Editing a minibinder against Ppx/GppA phosphatase

Target, Ppx/GppA phosphatase: MTNDAPTPDTSRPAPAAAPEADAVSQADLAAVEAQLSRTPRGVRRVAHRCPCGNPDVVETAPRLPDGTPFPTLFYLTCPKAASAIGTLEASGLMKEMTERLKTDPELAAAYRAADEEYRARRDAIEVLDGFPTAGGMPDRVKCLHVLVGHTLAAGPGVNPLGDEALALLPEWWKSGPCVTPSEEPGA

Starting binder: DDDDIDVDGYEYDTVYSDYLQEALLNEEYERIYEETAAEHGVKDQYEAYRNRRFQRRFMRRYLRERRRQ

All structures and binding effects here are computed predictions, not measurements.

Trial 1. The binder's R50, in helix 3, hydrogen-bonds to the backbone of the target's A90. How does predicted affinity change with R50W?

Prediction: It falls, and the starting design remains the current lead. The variant cannot be placed reliably on the target. A rigid indole may fit poorly where a flexible arginine reaches the backbone.

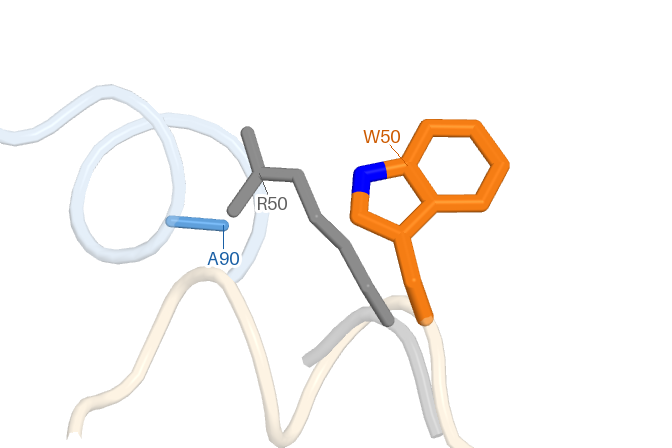
R50W near the target's A90, with the old side chain gray, the new one orange and target residues blue. Here and below, any dashes link polar atoms that lie close in one sampled model; only those that persist from model to model count as bonds in the text.

Trial 2. In binder helix 1, E22 forms a salt bridge with the target's R38 and rests against F70 and Y75. In helix 4, R66 lies against that same R38 despite their like charges. What is the expected binding outcome of E22S/R66L?

Prediction: Probably much diminished binding. No dependable pose emerges. Serine is uncharged and short, so losing glutamate's contacts could outweigh any relief from repulsion, though the two edits cannot be judged separately.

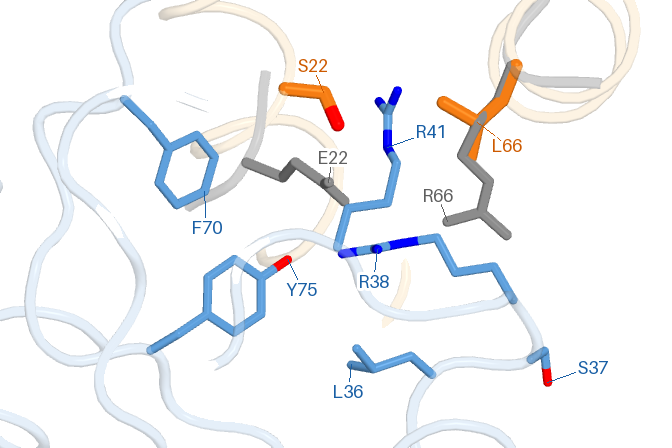
E22S/R66L overlaid on the earlier pose, near the target's R38, F70 and Y75.

Trial 3. The binder's Q21, in helix 1, lies against the target's Y75, L76 and H145, and makes hydrogen bonds involving the backbone at T72 and L76. Is Q21F predicted to improve on the current lead?

Prediction: No, it is a large step backward. The model cannot settle on a bound arrangement. Phenylalanine has no amide to bond with the target's backbone, and its ring probably crowds this closely surrounded site.

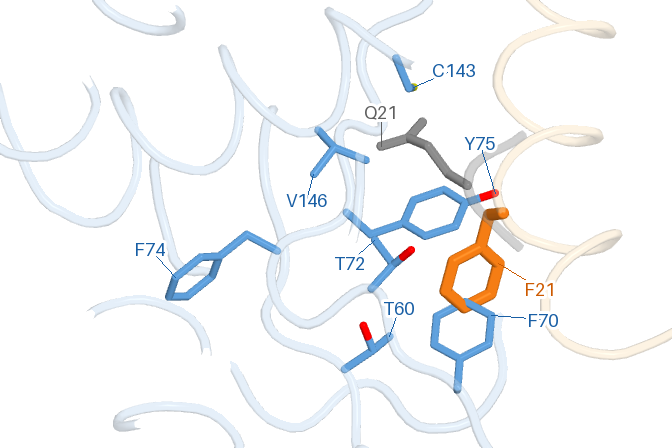
Q21F overlaid on the earlier pose, among the target's T72, F74, Y75 and V146.

Trial 4. In binder helix 1, D13 touches and hydrogen-bonds to the target's S83, while Y16 only grazes E89. Is D13E/Y16N expected to bind the target better than the current lead?

Prediction: No, it is far worse. Its position on the target is uncertain. Glutamate's extra carbon may overshoot S83, or the helix may miss its tyrosine.

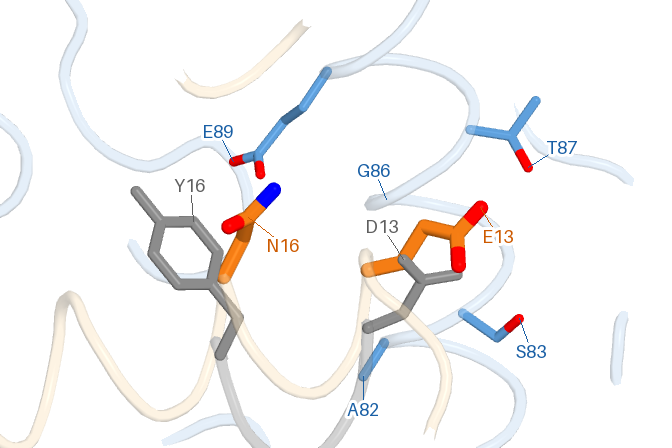
D13E/Y16N overlaid on the earlier pose, beside the target's S83, G86 and E89.

Trial 5. The binder's Q45, in helix 3, just brushes the target's E89, M94 and K142. Can Q45L be regarded as beneficial for predicted binding?

Prediction: No, it is strongly detrimental. No trustworthy complex results, and such faint original contacts do not explain why. Possibly a polar side chain suits the charged neighbors better than leucine does.

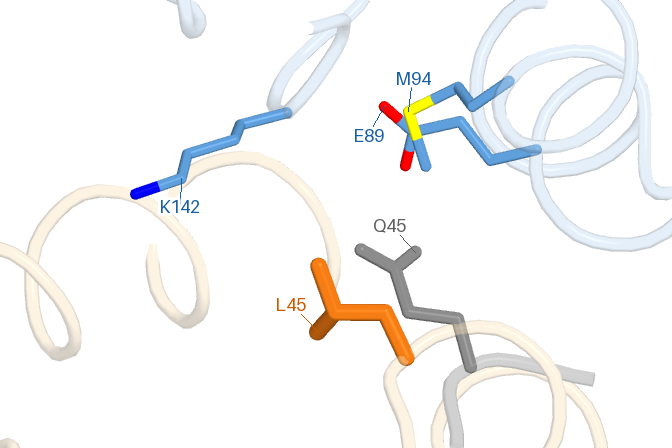
Q45L overlaid on the earlier pose, near the target's E89, M94 and K142.

Trial 6. In binder helix 1, S17 sits against the target's H145, and L25 against P71 and F131. Does S17G/L25I enhance modeled binding?

Prediction: No, it greatly reduces it. The variant finds no convincing placement. Glycine removes a side chain and tends to loosen helices, while isoleucine branches closer to the backbone than leucine, so either could contribute.

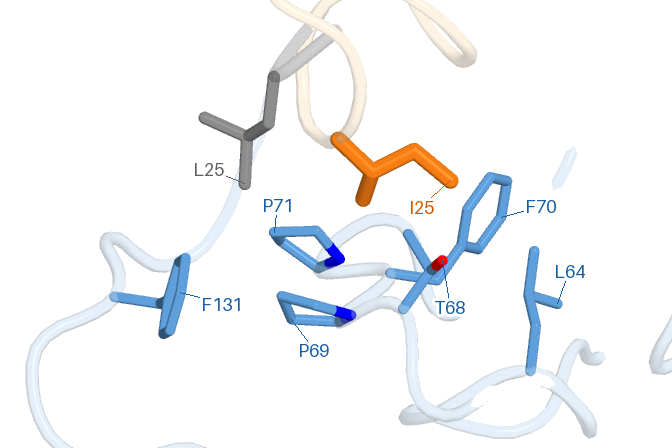
L25I overlaid on the earlier pose, near the target's F70, P71 and F131.

Trial 7. The binder's L25 contacts the target's P71 and F131. How does predicted affinity respond to L25I alone?

Prediction: It falls. I25 keeps P71 and meets F70 in place of F131, while the binder's E22 stops resting against the target's Y75. Isoleucine's shape seems to fit this hydrophobic patch less well. The milder loss suggests that S17G adds harm of its own in trial 6.

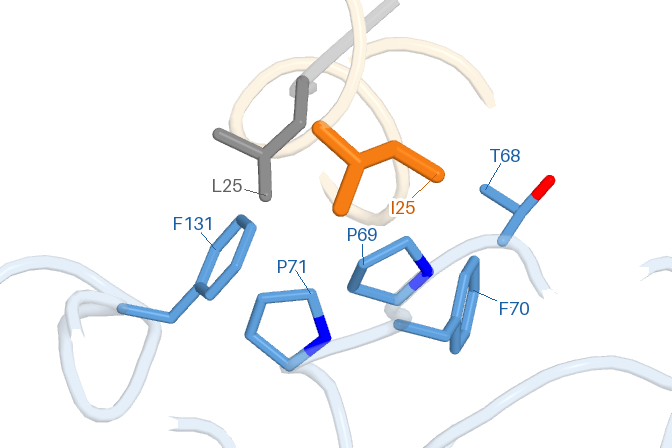
L25I beside the target's F70, P71 and F131.

Trial 8. The binder's D13 lies against the target's S83 and hydrogen-bonds to it. What is the expected binding outcome of D13N?

Prediction: Probably improved binding, and this variant becomes the current lead. N13 bonds to the backbone of the target's S83 and touches both S83 and G86. The binder also gains hydrogen bonds from E11 to the target's S83 and from S17 to the target's H145. Asparagine keeps aspartate's size but can donate a hydrogen bond, which likely suits a backbone carbonyl.

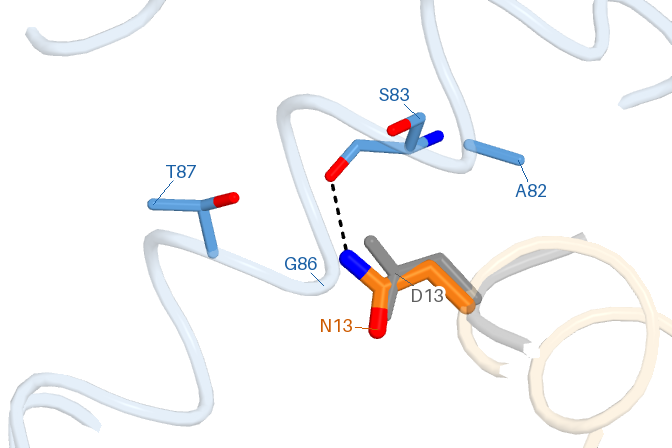
D13N beside the target's A82, S83, G86 and T87.

Trial 9. In binder helix 1, D18 forms a salt bridge with the target's R38 and hydrogen-bonds to Y75, while L25 contacts P71 and F131. Is D18L/L25W predicted to improve on the current lead?

Prediction: Yes, an improvement, and the current lead now carries D13N/D18L/L25W. L18 only skims the target's L36 and Y75, but W25 spreads across its loop at T68, P69, F70 and P71. The binder's E22 trades its salt bridge with the target's R38 for a hydrogen bond to Y75. The binder's Y46 gains contact with the target's K95, R66 bonds to the target's L36 backbone, and R50 releases the target's A90. A broad indole against proline and phenylalanine rings plausibly repays the lost salt bridges, although neither edit is tested alone.

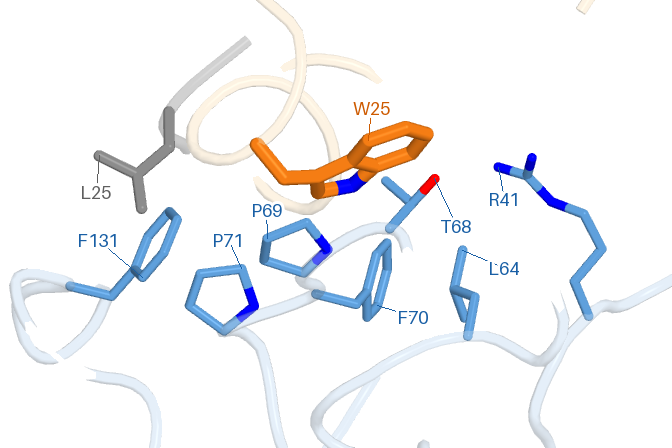
L25W with the target's T68, P69, F70 and P71.

Trial 10. The binder's E22 now rests against the target's F70 and Y75 and hydrogen-bonds to the latter. Is E22A expected to bind better than the current lead?

Prediction: No, it is a major step backward. No reliable binding mode appears. Alanine offers neither the reach nor the polar tip, so glutamate seems important even without its salt bridge.

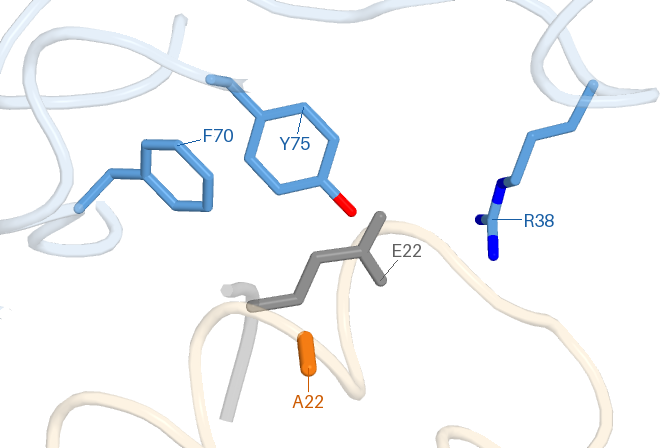
E22A near the target's R38, F70 and Y75.

Trial 11. The binder's Y46, in helix 3, lies against the target's G92 and K95. The binder's R66 touches the target's R38 and bonds to the L36 backbone. Can Y46E/R66L be considered beneficial for predicted engagement of the target?

Prediction: No, it is highly detrimental. E46 forms a salt bridge with the target's K95, and L66 still touches R38 but loses the backbone bond. The binder's E22 also regains its bridge to the target's R38. Exposed charge pairs may be too weak to replace the aromatic contact and the hydrogen bond.

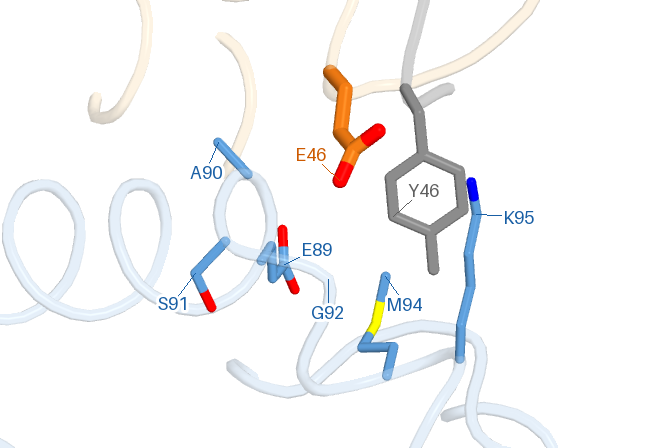
Y46E near the target's G92, M94 and K95.

Trial 12. The binder's N13 bonds to the backbone of the target's S83 and touches S83 and G86, while L20, also in helix 1, meets the target's C143. Does N13L/L20I enhance computed binding?

Prediction: No, it reduces it sharply. L13 hardly reaches the target's S83, and I20 only grazes C143 and H145. The binder's Y46 also leaves the target's K95. Leucine cannot supply the amide's hydrogen bond and isoleucine appears to fit loosely, so both may share the blame.

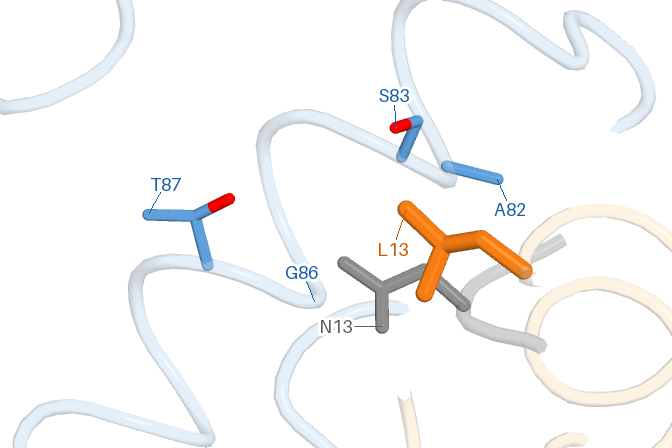
N13L beside the target's A82, S83, G86 and T87.

Trial 13. The binder's L18 lightly touches the target's L36 and Y75, and its Q45 brushes the target's E89 and M94. What happens to predicted affinity with L18F/Q45N?

Prediction: It holds about steady, and the current lead stays. F18 settles against the target's L36, T77, C78 and P79, with a backbone hydrogen bond to Y75, and N45 meets E89. However, the pose shifts, and the binder's E11 and N13 lose their bonds to the target's S83. Gains and losses seem to cancel.

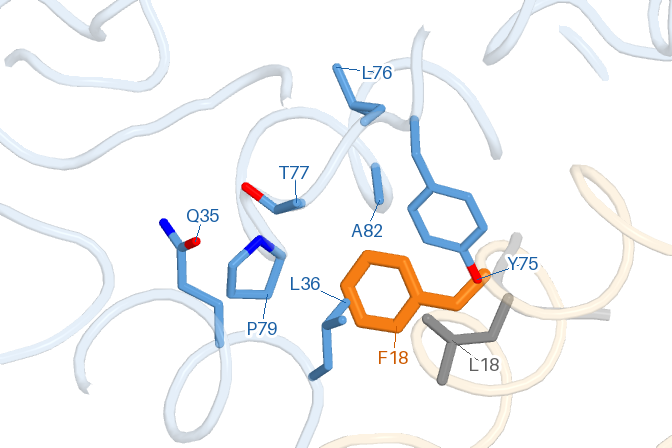
L18F among the target's L36, Y75, T77 and P79.

Trial 14. The binder's Y16 grazes the target's E89, and its R66 lies against the target's R38 while bonding to the L36 backbone. What binding outcome is expected from Y16R/R66L?

Prediction: Probably far weaker binding. R16 forms a salt bridge with the target's E89, and L66 keeps only the R38 contact. The binder's E11 and S17 lose their hydrogen bonds to the target's S83 and H145. Every variant containing R66L fares badly, hinting that arginine's backbone bond outweighs its repulsion, but that edit never appears alone.

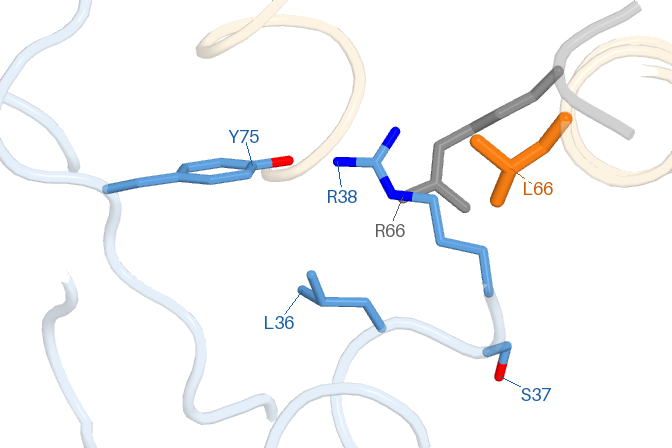
R66L near the target's L36, S37, R38 and Y75.

Trial 15. The binder's S17 touches and hydrogen-bonds to the target's H145. Is S17I predicted to be an improvement on the current lead?

Prediction: No, a big step backward. The model gives no credible placement. Isoleucine adds bulk and removes the hydroxyl. Taken with the glycine variant, this suggests a site suited to a small polar side chain.

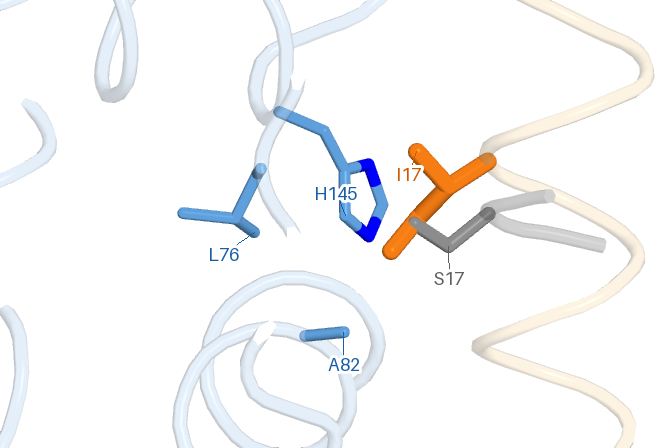
S17I near the target's L76, A82 and H145.

Trial 16. The binder's L24, in helix 1, makes only glancing contact with the target's P71, P132 and T133. Is L24F expected to bind better than the current lead?

Prediction: No, it is a step backward. F24 gives up those contacts and merely brushes the target's K142. The larger ring apparently finds no pocket to fill.

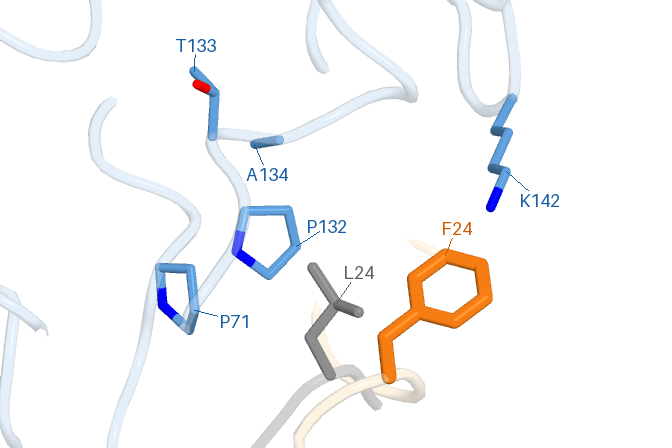
L24F near the target's P71, P132, T133 and K142.

Trial 17. Q69, the binder's last residue, sits in a loop and skims the target's R38 and R41. Can Q69E be regarded as beneficial for modeled binding?

Prediction: No, it is very detrimental. E69 pairs with neither arginine and only grazes the target's T68. The pose shifts, adding some contacts but pulling the binder's E11 and N13 off the target's S83. That loss may contribute, though trial 13 tolerates it, so the contacts leave the size of the drop unexplained.

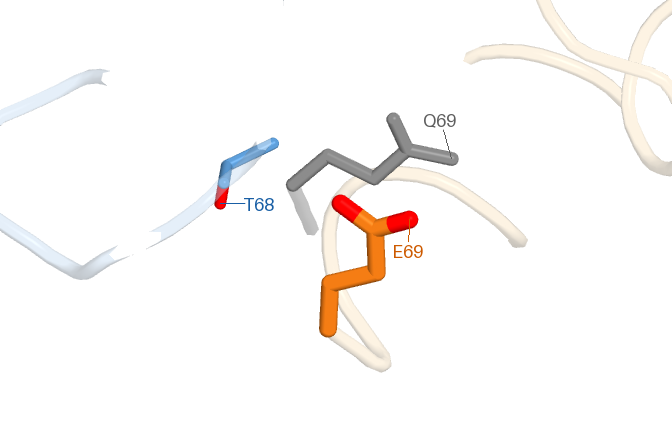
Q69E near the target's T68, with the old binder overlaid on the new pose.

Trial 18. The binder's E22 lies against the target's F70 and Y75 and hydrogen-bonds to Y75. Does E22L enhance predicted binding?

Prediction: No, it reduces it greatly. The bound pose becomes uncertain. Leucine fails here as alanine does, suggesting that hydrophobic bulk cannot stand in for the carboxylate.

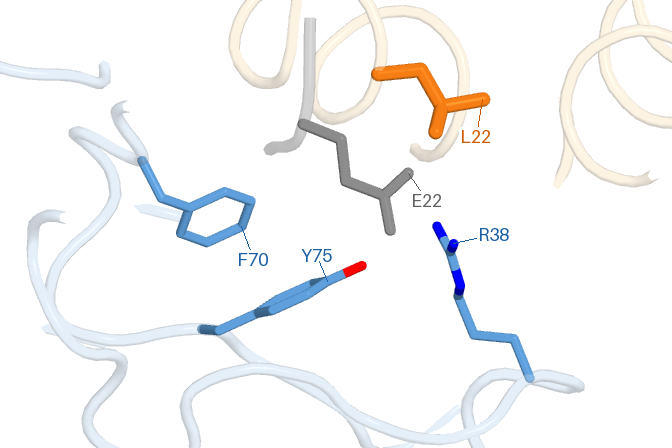
E22L overlaid on the earlier pose, near the target's R38, F70 and Y75.

The best design overall carries D13N/D18L/L25W. It is predicted to bind far better than the start, with a confidently modeled interface.

Final binder: DDDDIDVDGYEYNTVYSLYLQEALWNEEYERIYEETAAEHGVKDQYEAYRNRRFQRRFMRRYLRERRRQ

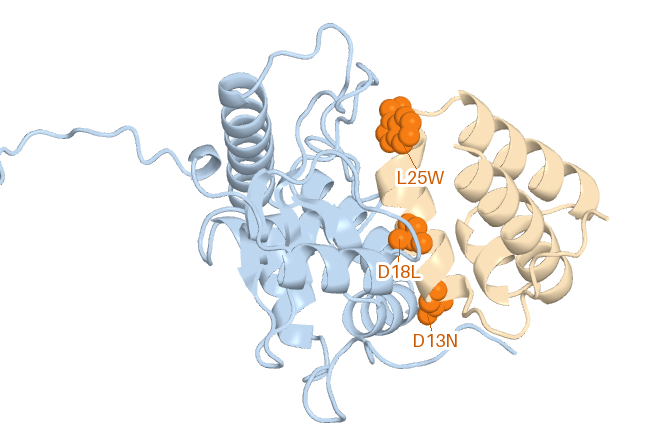
The whole final complex, with the target pale blue, the binder pale orange and the changed side chains as orange spheres.

What does this target want from a binder? The predictions favor an interface carried by helix 1, with precisely sized polar groups: asparagine at binder position 13 for the target's S83 backbone, serine at 17 for H145, glutamine at 21 for the L76 backbone, and glutamate at 22 for Y75. They also favor tryptophan at 25 against the target's T68 to P71 loop, tested alongside leucine at 18, and keeping leucine at 20 and 24.

Further support comes from the binder's Y46 against the target's K95 and R66 at the target's L36 backbone, both changed only in paired edits. The binder's T14 and Y49 contact the target's P79 and E89, respectively, but go untested.

The predictions argue against hydrophobic replacements at binder positions 17, 21, 22, 45 and 50, isoleucine at 25 and glutamate at 69. They give little reason to chase salt bridges, since variants that add one never overtake the current lead, while one that gives up those to the target's R38 does.